Q: The target is a bacterial DUF493 domain-containing protein: MDFTKLQNLLDEQVNWPEHYQFKFVVKSEKKMQVLELLDEHHVSEKLSRNGKYTSITSKKLLHSSDEVIQVYEKMSKIEGVISL

The starting nanobody, numbered sequentially, is: DVQLVESGGGLVQPGGSLRLSCAYSGSTFIFNEVDWYRQAPGKERELVAGIPYNEVVNADSTNYADSVKGRFTISRDSAKNTVYLQMNSLKPEDTAVYYCNALLVVGDVFYEYWGQGTQVTVSS

Computed backbone of the complex, before any changes:
């Protein structure tokens, strides 16, 4: 997975450090795998009406675009994660 | 109104191939995920394959149930508003009704859609 375009955009548009927001969606049985990667993030969750999906929104003060890319790279290894 | 229509099911001999199509209408958006499920008589519906869309890099990824890995391939043709399931090396245990399922996420709201199903029967 190639994050070069995203990293260039972040380097152009964000003044670090900044509170960065992530949003992921997974089938609910896999949510703990996502949550384990969001240590020290402020996290909120929302469950779909039938419980099948969980939306995970997180915020953390980050110091560079590299830190953003590291989160997305780790998440991309979780099968079925939807990165928004 | 969004509609999903499966097609391509039928009767096939063991070892044969089928390609299922899930055509969708009522929107020009890209679903955040499209899945194929199947349900055999007397069994619970099970996930067969999924194609989640990663908006961050504008790319699909794919995942498969262990029972179909290496035999089935999910793909998306956005120009045709269609998701395919290519099913090779079919076995009698693949006999089921196959359902297309799509997820759209807007903000914190989930929209889930199901097709009506297409029958696949693998029998000698």
């Amino acid at each position: 997975m190639d994050f070069t375009k995203l990293q260039n955009l972040l380097d152009e548009q964000v003044n670090w450090p900044e509170h960065y927001q992530f949003k992921f969606v997974v089938k609910s049985e896999k949510k703990m795998q996502v949550l384990e990667l969001l240590d020290e993030h402020h996290v909120s969750e929302k469950l779909s009406r039938n419980g099948k999906y969980t939306s995970i929104t997180s915020k953390k003060l980050l110091h560079s675009s590299d830190e953003v890319i590291q989160v997305y790279e780790k998440m991309s290894k979780i099968e079925g994660v939807i990165s928004l | 109104d969004v509609q999903l229509v499966e097609s391509g099911g039928g009767l096939v001999q063991p070892g044969g191939s089928l390609r299922l199509s899930c055509a969708y209408s009522g929107s020009t958006f890209i679903f955040n995920e499209v899945d194929w499920y199947r349900q055999a008589p007397g069994k619970e519906r099970e996930l067969v394959a999924g194609i989640p869309y990663n908006e961050v890099v504008n790319a699909d990824s794919t995942n498969y149930a262990d029972s179909v890995k290496g035999r089935f391939t999910i793909s998306r043709d956005s120009a045709k508003n269609t998701v395919y399931l290519q099913m090779n090396s079919l076995k009698p245990e693949d006999t089921a009704v196959y359902y297309c399922n799509a997820l759209l996420v807007v903000g914190d709201v989930f929209y889930e859609y199901w097709g009506q199903g297409t029958q696949v029967t693998v029998s000698s």

A: Every structure and binding outcome here comes from computation rather than experiment.

Q: Comment on whether E55M/D108G favours or disfavours binding to the target.

A: It is predicted to disfavour binding, so the starting design remains the template, our best so far. In CDR2, methionine keeps E55's backbone hydrogen bond to target S83. In CDR3, glycine trades D108's salt bridge to target K23 for a backbone bond to K46, while binder V105 and G107 lose target V25 and K23 respectively. A more flexible loop may be responsible.

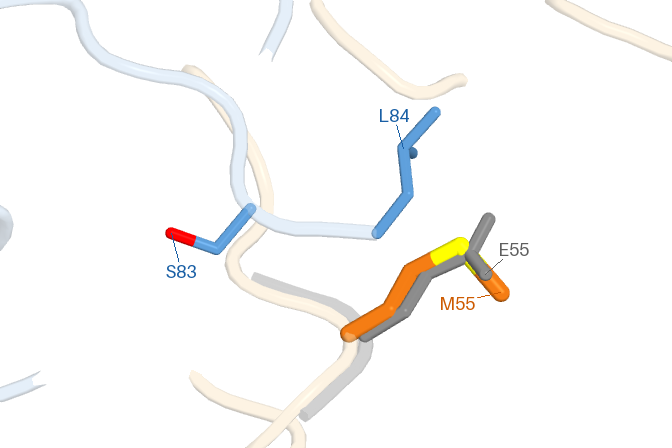
E55M beside target S83 and L84, with the old side chain gray, the new one orange and target residues blue. Throughout, dashed lines are the polar contacts of just the one model drawn; the text goes by what most predictions agree on, which may be fewer bonds.

Q: Does P52A/N101G/E112I favour binding or disfavour it?

A: Disfavours it strongly, by prediction. Binder P52, in CDR2, rests on target G80, whereas alanine only grazes I82. In CDR3, N101 hydrogen-bonds to target K52, and E112 forms a salt bridge with that lysine and a hydrogen bond with N50. Glycine and isoleucine supply none of these bonds, and isoleucine's packing on target Y53 apparently cannot compensate.

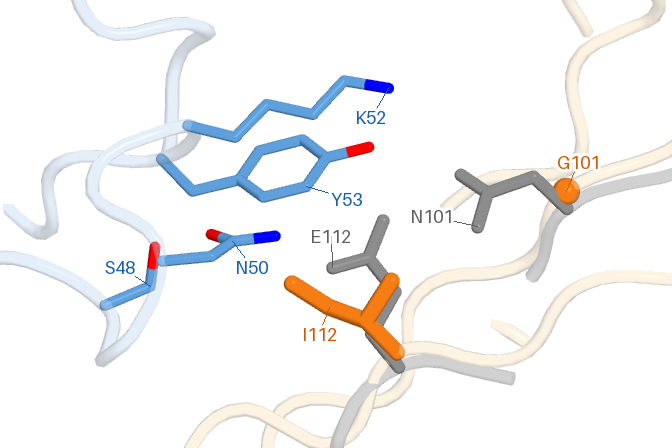
E112I and N101G with target S48, N50, K52 and Y53.

Q: Would the E33L/P52I variant hurt the binder's grip on the target?

A: No, it is expected to improve it, and this becomes the template. In CDR1, leucine gives up E33's salt bridge to target K27 but lies against Y53 as well as I82. Isoleucine at binder position 52 keeps target G80 and adds I82. Better covering these nonpolar side chains plausibly outweighs the lost charge pair, especially as binder D35 still pairs with K27.

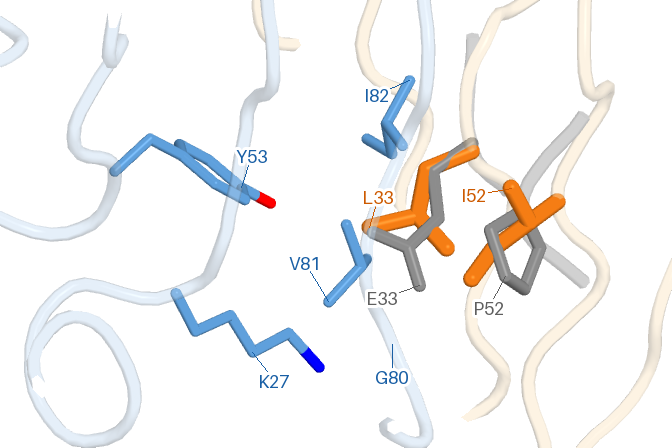
E33L and P52I among target K27, Y53, G80, V81 and I82.

Q: True or false: I30S/N58D/V109T would outperform the template in binding the target.

A: False, the two are predicted to tie, and the template stays. These positions, in CDR1, CDR2 and CDR3 respectively, make no lasting target contact before or after, which probably explains why more polar residues are tolerated.

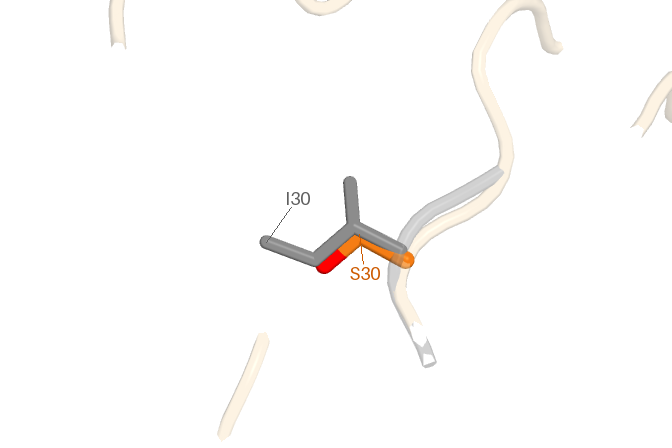
I30S, with no target residue near enough to draw.

Q: Is N101Y/V105M likely to strengthen binding?

A: No, it probably weakens it in the model. Methionine in CDR3 adds target S55 to valine's contacts with V25 and L84. However, tyrosine merely leans on target Y53, where N101 hydrogen-bonds to both K52 and Y53. The bonds from binder D35 to target K27 and binder E112 to target N50 also disappear, suggesting that the added bulk disturbs the polar network.

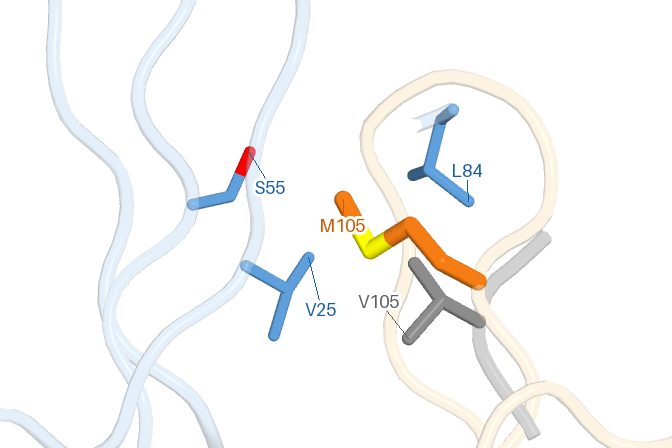
V105M with target V25, S55 and L84.

Q: Comment on how N32D/E112R affects binding.

A: It is predicted to disfavour binding heavily. No reliable docked arrangement emerges, so the new contacts are unknown. In the template, CDR1's N32 lies against target I82 and E112 pairs with target K52. Placing a charge beside isoleucine and a positive arginine beside lysine could each be costly.

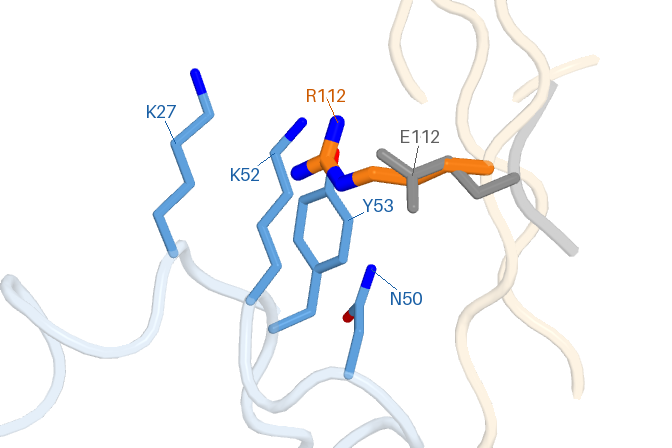
E112R overlaid on the template's pose, with target K27, N50, K52 and Y53.

Q: Does V56Q/L103V favour binding or disfavour it?

A: The prediction disfavours it by a wide margin. In CDR2, glutamine keeps V56's contact with target Y72 and hydrogen-bonds to the L84 backbone, but neighbouring binder E55 loses its hold on target S83 and L84. The shorter valine in CDR3 still meets target Y53, yet binder N101 loses its bond to target K52. The long polar glutamine may displace CDR2, though the substitutions cannot be separated.

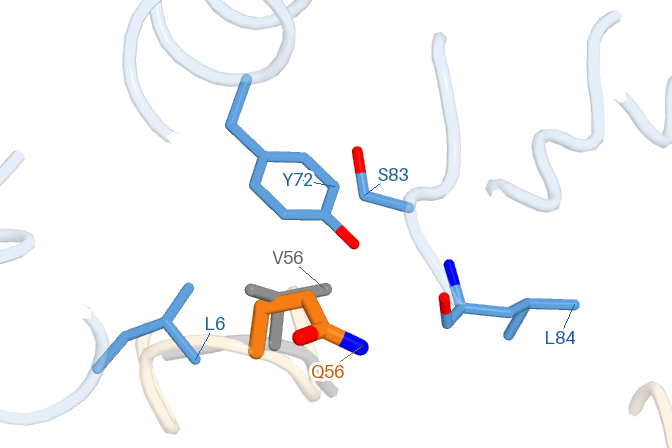
V56Q with target L6, Y72, S83 and L84.

Q: Would N32Y/E55V hurt the binder's grip?

A: Yes, it should weaken predicted binding greatly. Tyrosine extends N32's contact with target I82 to L84, while binder V105 loses L84. Valine at binder position 55 only brushes target S83 and L84, without glutamate's backbone hydrogen bond. Since that bond needs no particular side chain, crowding or a shifted loop is a likely cause.

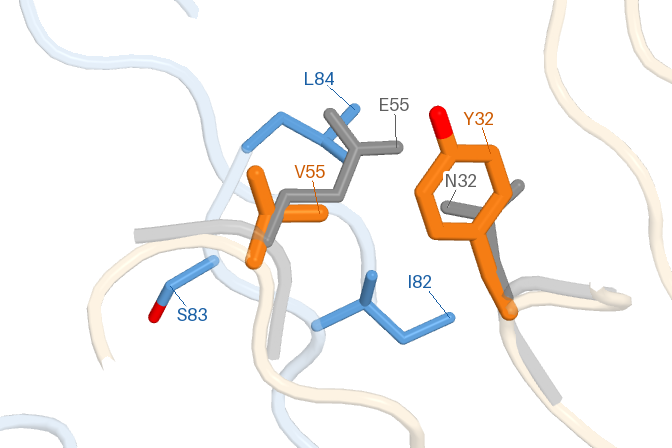
N32Y and E55V beside target I82, S83 and L84.

Q: True or false: V56A/L103S/F110Y would outperform the template.

A: False, it is predicted to fall far short, and the model cannot place it convincingly. In the template, V56 covers target Y72 and S83, L103 covers Y53, and CDR3's F110 spreads over V25, S48, Y53 and S55. Shrinking the first two and adding a hydroxyl to the third presumably erodes hydrophobic packing across the site.

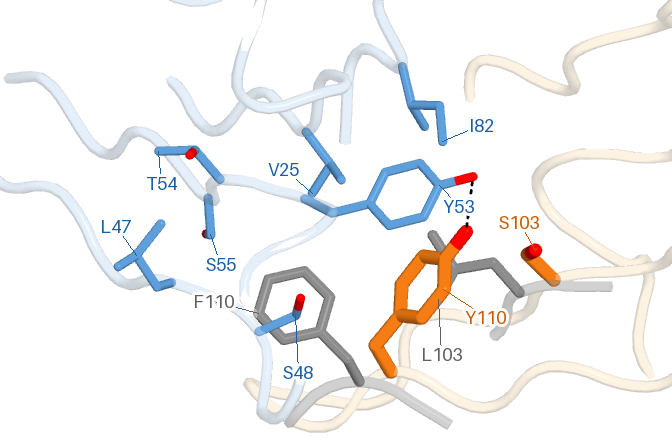
F110Y and L103S with target V25, L47, S48, Y53, T54, S55 and I82.

Q: Is I52T/N54S/V57I likely to strengthen binding?

A: Yes, likely, according to the prediction, and it becomes the new template. All three lie in CDR2. Threonine preserves isoleucine's contacts with target G80 and I82. Where N54 only skims target M1 and S83, the smaller serine settles against S83 and hydrogen-bonds to its backbone. Isoleucine adds target Y72 to V57's contacts with M1 and F3, and binder A59 now reaches M1. Together they seem to seat the loop more snugly.

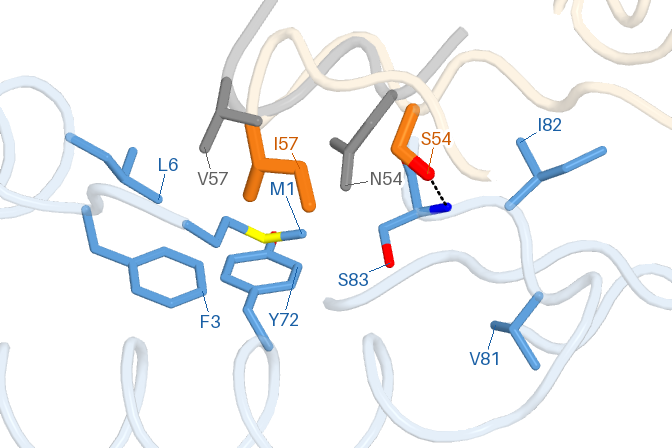
V57I and N54S with target M1, F3, L6, Y72, V81, I82 and S83.

Q: Comment on whether N32M/V56L favours or disfavours binding.

A: It sharply disfavours computed binding. Methionine adds target L84 to N32's contact with I82, and leucine meets target Y72, S83 and L84 just as valine does. But binder T52 leaves target G80, and binder S54 loses its bond to S83. The larger side chains may push CDR2 out of position.

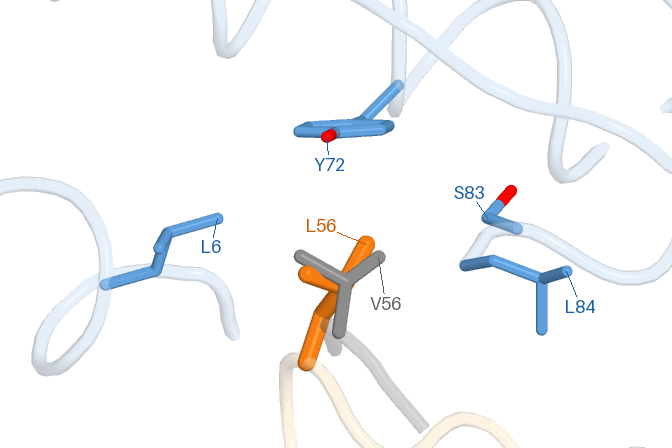
V56L with target L6, Y72, S83 and L84.

Q: Does D108E/E112F favour binding or disfavour it?

A: Disfavours it markedly, in the prediction. Glutamate keeps D108's salt bridge to target K23 and backbone bond to K46. Phenylalanine lies against target S48, N50 and Y53 but cannot reproduce E112's bonds to N50 and K52, and binder N101 also lets go of K52. Losing those partners for the lysine looks the likelier cause.

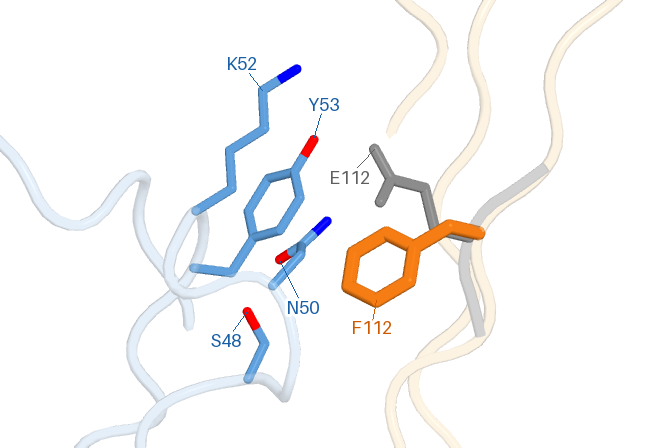
E112F with target S48, N50, K52 and Y53.

Q: Would I57V/E112Y hurt the binder's grip?

A: Yes, weaker binding is predicted. Valine keeps target M1 and F3 but no longer reaches Y72. Tyrosine rests on target N50 and Y53 and hydrogen-bonds to the N50 backbone, yet lacks E112's salt bridge to target K52. Either loss could contribute.

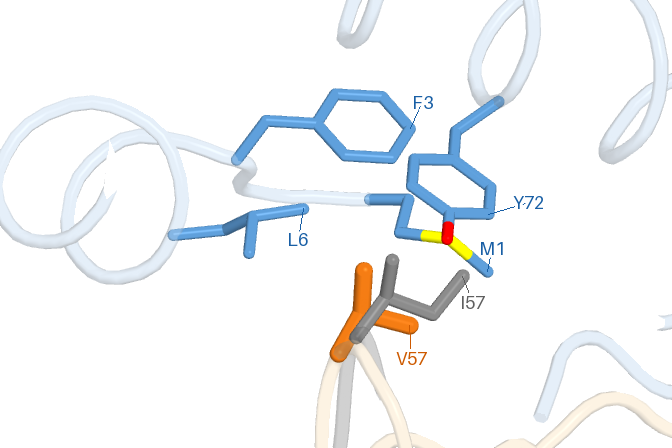
I57V with target M1, F3, L6 and Y72.

Q: True or false: L103M/V105Y/D108K would outperform the template.

A: False, the model has them about level, so the template stands. Methionine covers target Y53 as leucine does. Tyrosine keeps V105's contacts with target V25 and L84 and adds a hydrogen bond to S55. Lysine forfeits D108's salt bridge to target K23 but retains the backbone bond to K46. Gains may offset losses, and that salt bridge appears dispensable in this combination.

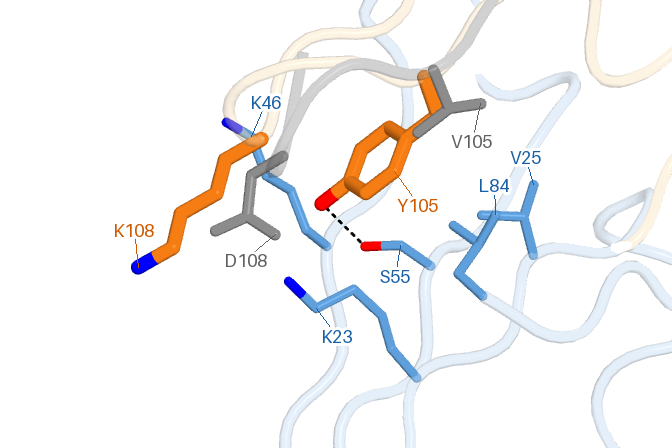
V105Y and D108K with target K23, V25, K46, S55 and L84.

Q: Is F29Y/S54N/D108G likely to strengthen binding?

A: No, it is expected to weaken it. Position 29 in CDR1 stays clear of the target either way. Asparagine loses binder S54's hydrogen bond to the target S83 backbone, and glycine loses D108's pairing with target K23. Binder I57 and A59 also slip off target Y72 and M1 respectively, hinting that serine helps seat CDR2.

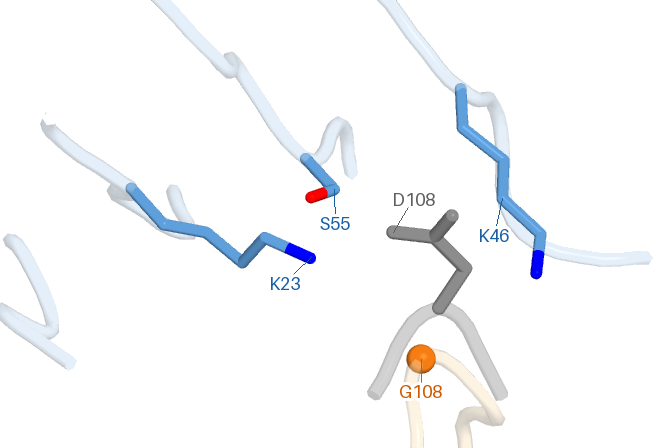
D108G with target K23, K46 and S55.

Q: Comment on how N101H/F110L/E112S affects binding.

A: It is predicted to disfavour binding severely. Histidine hydrogen-bonds to target Y53 in place of N101's partner K52, and serine makes no lasting contact where E112 holds target N50 and K52. Leucine keeps target S48 and Y53 but lacks the F110 ring's reach to V25 and S55. CDR3 thus seems to lose both polar anchoring and packing.

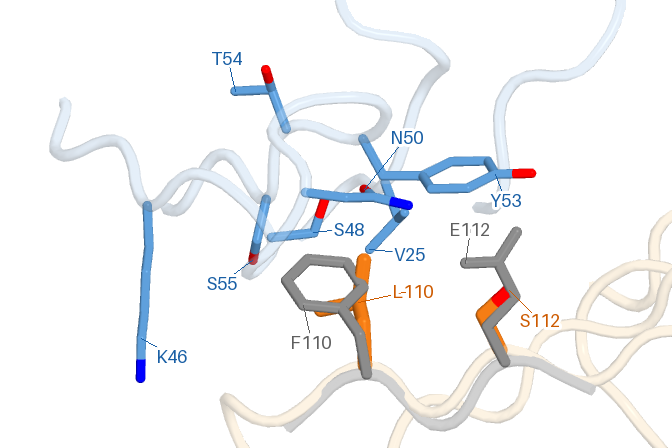
F110L and E112S with target V25, K46, S48, N50, Y53, T54 and S55.

Q: Does V56I/I57W favour binding or disfavour it?

A: Disfavours it, by prediction. Isoleucine at 56 adds target L6 and a backbone bond to S83, and tryptophan adds target S76 and S83 to I57's contacts, while binder A59 loses target M1. These mostly added contacts do not explain the decline.

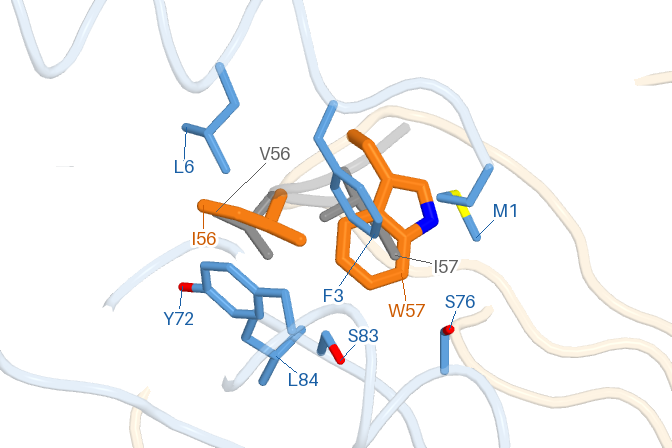
I57W and V56I with target M1, F3, L6, Y72, S76, S83 and L84.

Q: Which design comes out best overall?

A: The template carrying E33L/P52T/N54S/V57I, which has a confidently modelled interface and is predicted to bind far better than the start: DVQLVESGGGLVQPGGSLRLSCAYSGSTFIFNLVDWYRQAPGKERELVAGITYSEVINADSTNYADSVKGRFTISRDSAKNTVYLQMNSLKPEDTAVYYCNALLVVGDVFYEYWGQGTQVTVSS

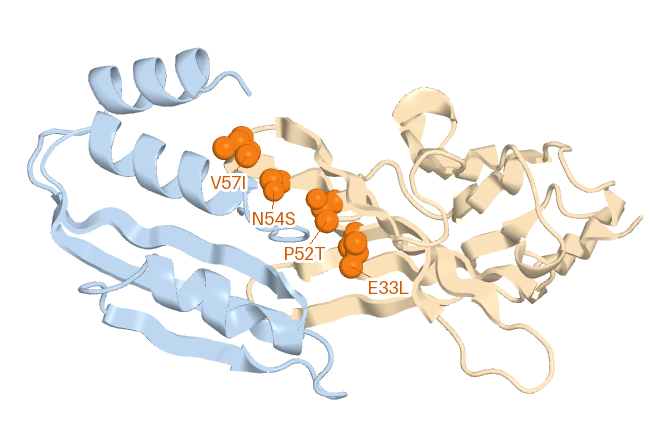
The final complex, target pale blue and binder pale orange, with side chains that differ from the start as orange spheres.

Q: What does this target want from a binder?

A: The predictions favour close-fitting nonpolar side chains alongside partners for the target's lysines, though every substitution comes in combination, so individual roles are inferred.

On the polar side, keep binder E112 and N101 facing target K52, and binder D35 paired with target K27. Every variant replacing E112 or N101 fares worse. Binder D108's bridge to target K23 seems more negotiable, although both variants with glycine there lose ground.

For packing, the predictions favour binder L33 and L103 on target Y53, the F110 ring across the target's strands, and V105 against target V25 and L84. Methionine at 103 and tyrosine at 105 are tolerated together with D108K.

In CDR2, they favour compact T52 on target G80 and I82, S54 and E55 bonded to the target S83 backbone, and V56 and I57 against target Y72, with I57 also covering M1 and F3. Avoid resizing binder V56, enlarging or charging binder N32, and trading the bonds to target K52 for bulk, since extra contact alone does not reliably improve predicted binding.